The starting design was a 120-residue nanobody against the archaeal ribonuclease VapC, sitting with all three CDR loops on a largely helical face of the target.

Target sequence: MIIIDTDILIEIFDKKSEKGAEALKRVLESGEDISITAINLHEILYGLQKYAKPVMEVLRLPVLSYTKRDASLSAKIELEAESRGLPIRRTDAMIASIAINNGASLYTLDIKHFKPLEALGLKLFP

Starting nanobody: EVQLVESGGGLVQAGGSLRLSCAASGFNFIILEADWYRQAPGKQRVVVASIVGEVSTTYSNSVKGRFTISRDNAKNTVYLQMNSLKPEDTAVYYCAAEIILPTGRQTKYWGQGTQVTVSS

The two are predicted to dock like this:
């Protein structure tokens, strides 16, 4: 399973860029099941709706919820990252926890930000 | 329950134009990639045009500059505009799509084909 991060969703559904199409090709070539998190859904819907852009395709994406189990792990990830002096946003810890708990790989353009979380159990899609 | 249905085929004189349509129907899916294939009599089926997302298009050398693939996401429809048609373009044309199901599974679907005949 691949979780597609918000920055890639922006390239696919908002910008409709060649970079977004390249990301789709890599996902297609993998043959893996695809999902996003509820956190990613919030972020892409906000961006699209702010500029009155269509949301129908994004609403059809499979979405993983942010559960009690994810919240428990997310809090641990955030605290551990802070203790190591890693820059982290709360939403990144939330996304990482969902990915870990679902055995999923995260596909993101923000490699510098998420790469350190591999030490905490996050898998990144190459 | 996803179905692809091609239309727009027919008989046309060389140098003419046709527009093929591929209507996708079904419940709650996303098209990641759409392709047009063709199969001439006695030949194997080959890809002639592909679109990934809305902007990344690819064409076989035999159709570059003459054929254009596009899509209308509001109608869940993929198009092939065929210009400057030649007798060698005579084939059954098939639509194919790589789709995300509500489960997140990637699945490939095929239409039943539409005949294009180009007379000299």
């Amino acid at each position: 399973m691949i979780i597609i991060d918000t920055d890639i969703l922006i390239e696919i559904f908002d910008k409709k860029s060649e970079k977004g199409a390249e990301a789709l090709k890599r996902v297609l070539e993998s043959g893996e099941d695809i999902s996003i998190t509820a956190i990613n859904l919030h972020e892409i819907l906000y961006g699209l709706q702010k500029y009155a852009k269509p949301v129908m395709e994004v609403l059809r994406l499979p979405v993983l919820s942010y559960t009690k189990r994810d919240a428990s792990l997310s809090a641990k990830i955030e605290l551990e990252a802070e203790s190591r002096g890693l820059p982290i946003r709360r939403t990144d810890a939330m996304i990482a926890s969902i990915a870990i708990n679902n055995g999923a790989s995260l596909y993101t353009l923000d490699i510098k930000h998420f790469k350190p979380l591999e030490a905490l159990g996050l898998k990144l899609f190459p | 329950e996803v179905q692809l249905v091609e239309s727009g085929g027919g008989l046309v004189q060389a140098g003419g134009s046709l527009r093929l349509s591929c209507a996708a129907s079904g419940f709650n899916f996303i098209i990641l990639e759409a392709d047009w294939y063709r199969q001439a009599p006695g030949k194997q089926r080959v890809v002639v045009a592909s679109i990934v997302g809305e902007v990344s298009t690819t064409y076989s050398n035999s159709v570059k500059g003459r054929f254009t693939i596009s899509r209308d996401n509001a109608k869940n429809t993929v198009y092939l505009q065929m210009n400057s048609l030649k007798p060698e373009d005579t084939a059954v044309y098939y639509c194919a799509a790589e789709i995300i199901l509500p489960t997140g599974r990637q699945t490939k679907y095929w239409g039943q084909g539409t005949q294009v005949t180009v007379s000299s």

Numbering is sequential along each chain. Binder residues L32, E33, V52, E98 and Q106 gathered around target L28. CDR2 also reached target K16 and K25, CDR1 lay against target R60 and L61, and CDR3 covered target I34 and P62. Every structure and binding outcome here was computed, and none was measured in an experiment.

## Variant 1: F29I, E54Y, R105S

Binder E54 formed a salt bridge with target K16, while F29 and R105 grazed target R60 and D33, respectively. Replacing all three was predicted to weaken binding greatly. The model could not place this variant reliably, so no single replacement could be blamed, and the start remained the baseline.

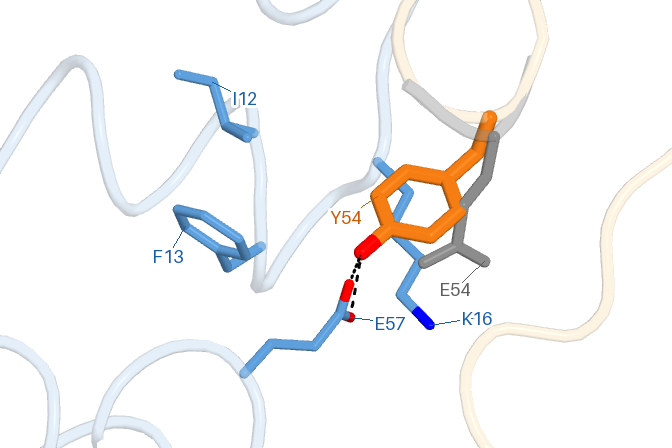
E54Y beside target I12, F13, K16 and E57, with the old side chain gray, the new one orange and target residues blue. The close-ups each come from a single predicted structure, whose polar contacts are dashed; some don't hold up in repeat predictions, and the text doesn't count them.

## Variant 2: E33K

This replacement reversed the charge of a CDR1 residue resting on target L28. By the model, the variant was far more likely to bind, and it became the baseline. Lysine touched the same leucine, so the contacts did not explain the gain, though a better electrostatic match was plausible.

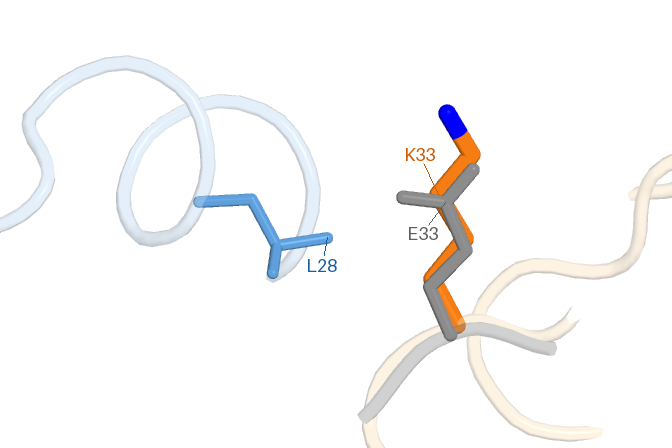
E33K beside target L28.

## Variant 3: Q106Y

In CDR3, Q106 hydrogen-bonded to the backbone of target V27 and E32 and lay against V27, L28, G31 and I34. Tyrosine was predicted to weaken binding. It bonded to the target backbone at V27, L28 and G31 but stopped packing against V27 and I34, suggesting that the rigid ring fitted less well.

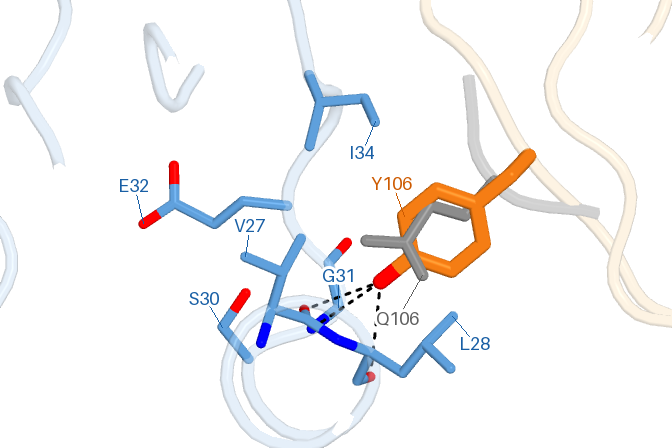
Q106Y with target V27, L28, S30, G31, E32 and I34.

## Variant 4: E98R, R105Q

Also in CDR3, E98 leaned on target L28 and R105 brushed target D33. The model rated this pair less likely to bind. Both new residues kept those contacts, while binder N73 stopped packing against target E57. The contacts gave no clear cause.

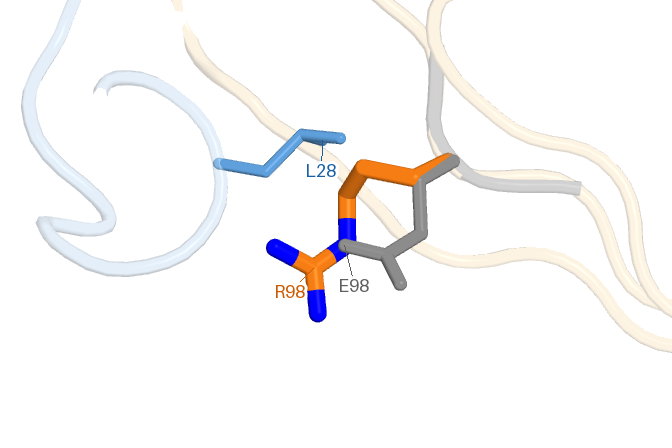
E98R next to target L28.

## Variant 5: L32W, V52Y

Binder L32 touched target L28, and V52 sat against target A21, L24 and K25. Making both aromatic was predicted to weaken binding sharply. Tryptophan reached further, adding target I4, L24, V27 and I34, but tyrosine lost A21 and L24. The hydrogen bond from binder S56 to target K25 also disappeared, so the added bulk may have unseated CDR2.

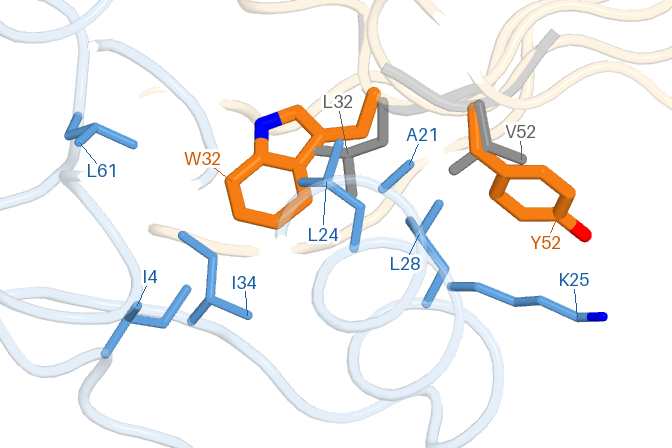
L32W and V52Y among target I4, A21, L24, K25, L28, I34 and L61.

## Variant 6: I100D

I100 in CDR3 rested on I34 in a target strand. With aspartate, the nanobody was far less likely to bind, by the model, and had no dependable pose. The probable cost was putting a short, charged side chain against a hydrophobic surface.

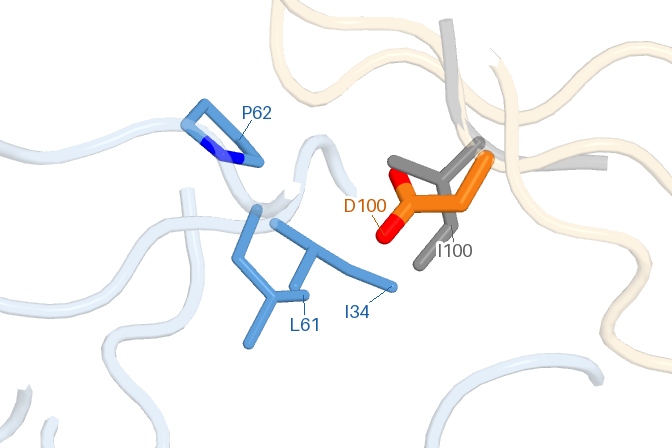
I100D laid onto the baseline pose, with target I34, L61 and P62.

## Variant 7: L32F, E54Y, S56Y

Binder L32 contacted target L28, E54 paired with target K16, and S56 hydrogen-bonded to target K25. Predicted binding was essentially unchanged, and the baseline stayed. F32 spread over target L24, L28 and I34, Y54 hydrogen-bonded to target E57, and Y56 met target A21. These gains may have offset the lost polar contacts, including binder N73's hydrogen bond to target E57.

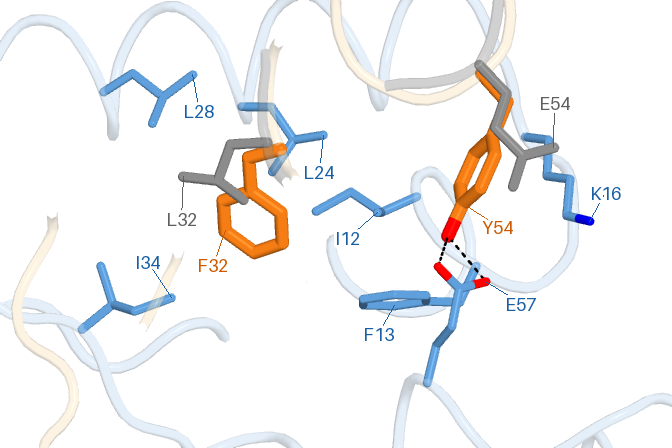
E54Y and L32F with target I12, F13, K16, L24, L28, I34 and E57.

## Variant 8: I100M, Q106V

Binder I100 and Q106 both touched target I34, and the glutamine also bonded to the target backbone. Together the replacements were predicted to strengthen binding, and both joined E33K in the baseline. Methionine spanned target I34, L61 and P62, valine kept only I34, and binder F29 gained a backbone hydrogen bond with target R60. Broader hydrophobic coverage may have outweighed the hydrogen bonds lost at binder Q106 and N73, though neither replacement was tested alone.

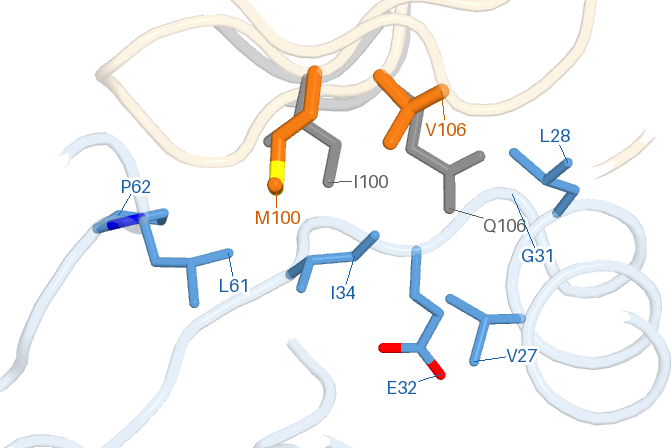
Q106V and I100M with target V27, L28, G31, E32, I34, L61 and P62.

## Variant 9: E54D

Binder E54 bridged to target K16 but also lay near the negative target E57. Shortening it left predicted binding about level. Aspartate kept both the attraction and the repulsion, which probably explained the tie.

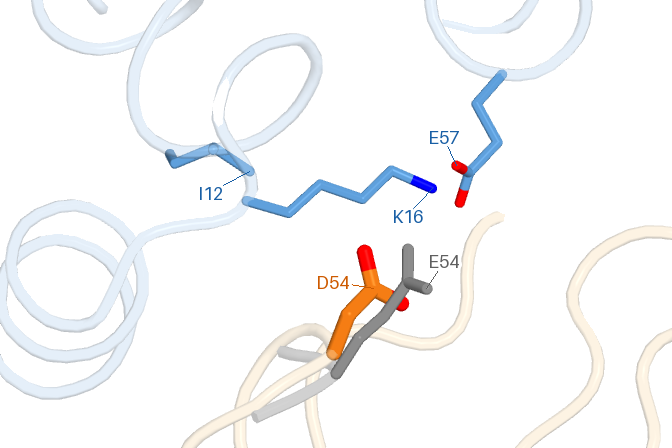
E54D near target I12, K16 and E57.

## Variant 10: E54W

The same glutamate, still paired with target K16, was swapped for a large neutral ring. The model found this variant about as likely to bind as the baseline. Tryptophan lay against target F13 and K16, and that packing, with the repulsion removed, may have balanced the missing salt bridge.

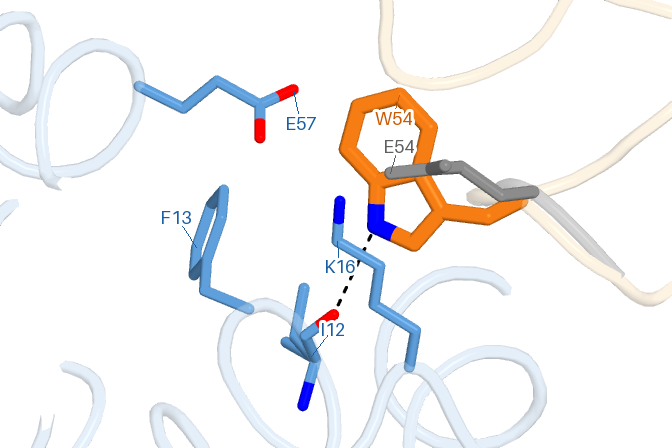
E54W near target I12, F13, K16 and E57.

## Variant 11: N28Q

N28 in CDR1 made only glancing contact with target R60. Lengthening it made no real difference to predicted binding. Glutamine was equally peripheral and offered the same amide chemistry, and the baseline kept asparagine.

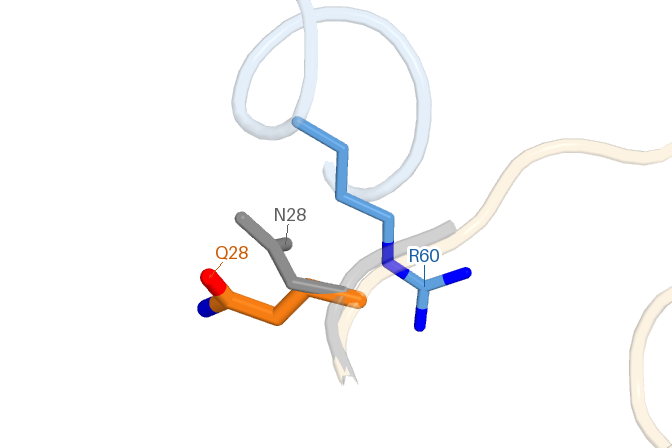
N28Q beside target R60.

## Variant 12: R105Y

In this baseline, binder R105 lay against target D33. Tyrosine was predicted to weaken binding. It only skimmed the aspartate, suggesting that a flexible, positive side chain suited this acidic neighbor better.

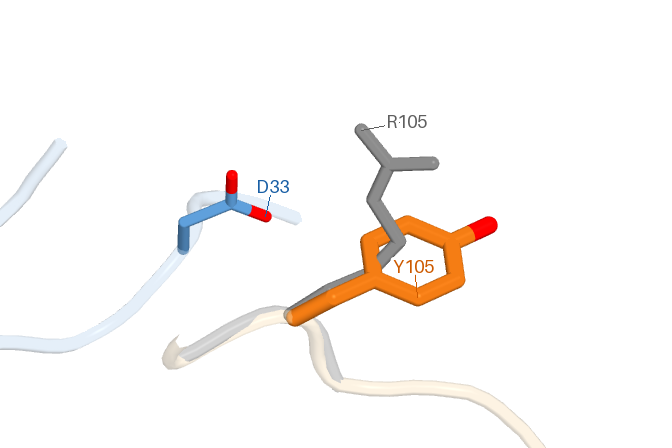
R105Y beside target D33.

## Variant 13: E54Y, G104L, R105Y

Binder G104 shared a backbone-to-backbone hydrogen bond with target I34, while E54 and R105 contacted target K16 and D33. By the model, this combination was much less likely to bind, and no reliable pose emerged. R105Y had already been unfavorable alone, and leucine may also have obstructed the backbone pairing.

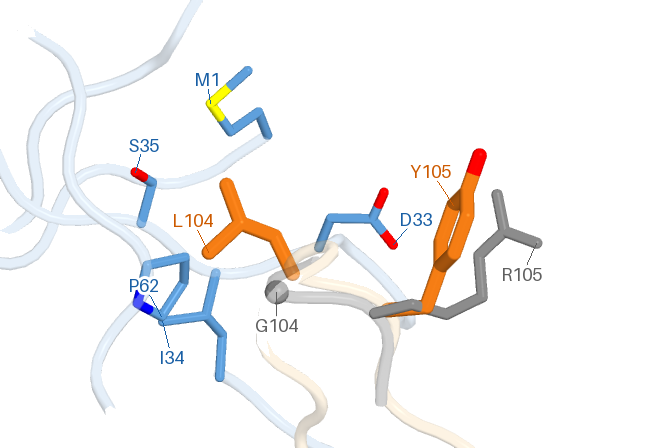
G104L and R105Y laid onto the baseline pose, with target M1, D33, I34, S35 and P62.

## Variant 14: P102G

P102 in CDR3 scarcely reached target P62. Glycine left modelled binding much the same and was not carried forward. The marginal contact persisted, although binder F29 lost its backbone hydrogen bond with target R60. Proline's rigidity seemed dispensable here.

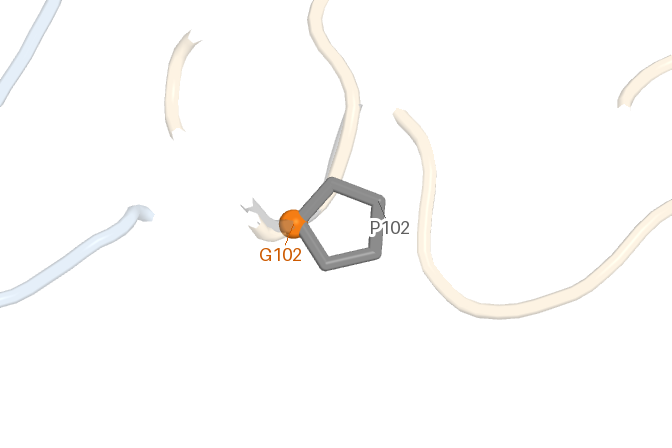
P102G, with no target residue close enough to be drawn.

## Variant 15: E54S, S56G, M100L

Binder E54 and S56 made polar contacts with target K16 and K25, and M100 covered target I34, L61 and P62. This set was predicted to strengthen binding and became the baseline. S54 still touched target K16 without placing a negative charge near E57, G56 brushed target E18 and A21, and L100 held target I34 and P62. Binder L32, V55 and V106 gained contacts with target L24, S17 and L28, respectively. Smaller CDR2 residues may have let the nanobody settle closer, but the credit belonged to the set.

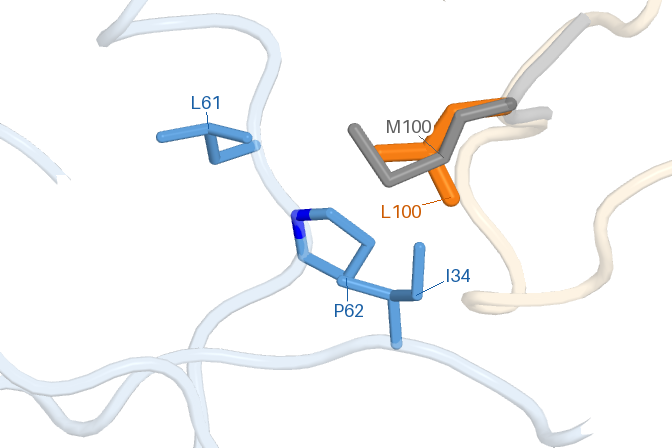
M100L with target I34, L61 and P62.

## Variant 16: G104V

This replacement added a branched side chain where the binder backbone paired with target I34. The model judged the variant less likely to bind. The nanobody adopted a different pose, with valine on target I12 and F13, possibly because the original arrangement left little room for a side chain.

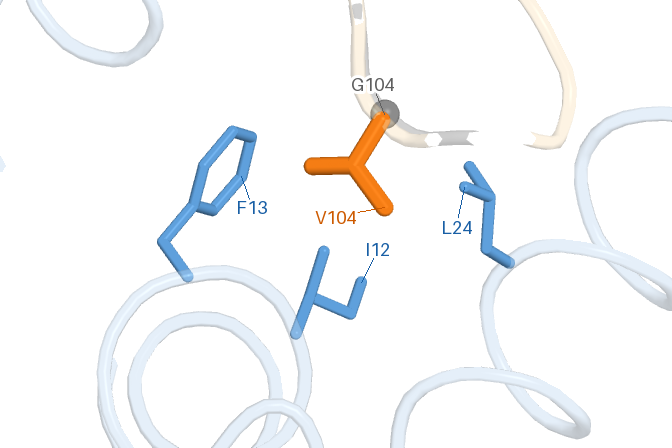
G104V with target I12, F13 and L24, the old binder laid onto the new pose.

## Variant 17: E98P

By now, binder E98 only grazed target L28. Proline was predicted to weaken binding severely. It made no consistent target contact, but losing so light a touch hardly explained the drop. Proline restricts the backbone and lacks an amide hydrogen, so it may have distorted the base of CDR3.

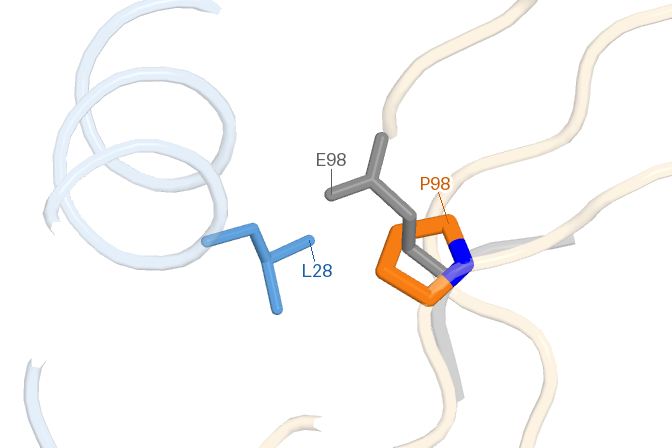
E98P near target L28.

## Variant 18: K33F

Binder K33 rested against target L28. Phenylalanine made binding far less likely, by the model. The pose changed, with the ring on target L61 and P62. Added hydrophobicity apparently could not substitute for lysine's charge or flexibility.

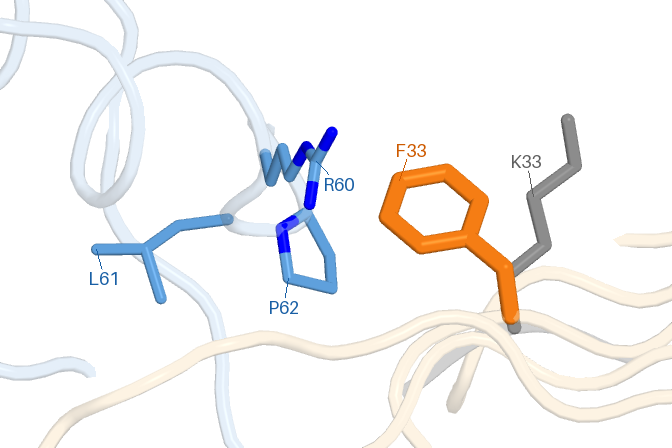
K33F with target R60, L61 and P62, the old binder laid onto the new pose.

## The final design and what the predictions favored

Variant 15 was the best overall, carrying E33K, E54S, S56G, I100L and Q106V relative to the start. It was predicted to be far more likely to bind than the starting design, with a confidently modelled interface.

Final nanobody: EVQLVESGGGLVQAGGSLRLSCAASGFNFIILKADWYRQAPGKQRVVVASIVGSVGTTYSNSVKGRFTISRDNAKNTVYLQMNSLKPEDTAVYYCAAEILLPTGRVTKYWGQGTQVTVSS

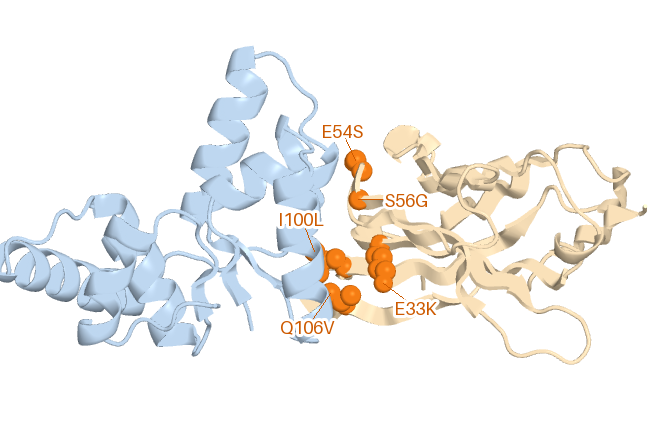
The whole final complex, with the target pale blue, the binder pale orange and side chains that differ from the start as orange spheres.

The predictions favored medium-sized aliphatic side chains over the target's hydrophobic surface: binder L32 on target L24 and L28, V52 on target A21 and L24, L100 on target I34 and P62, and V106 on target L28 and I34. Binder I30 and V55 flanked these contacts but were never varied.

Lysine at binder position 33 gave the clearest isolated gain. The model also preferred glycine at binder position 104, where the backbones paired, and arginine at 105, beside target D33. Position 54 in CDR2 was tolerant and did not need its salt bridge, and small neutral residues at 54 and 56 were part of the best combination.

The binder changes the predictions argued against were aspartate at 100, proline at 98, larger residues at 104, glutamate or phenylalanine at 33, tyrosine at 105 or 106, and large aromatics at 32 and 52 together.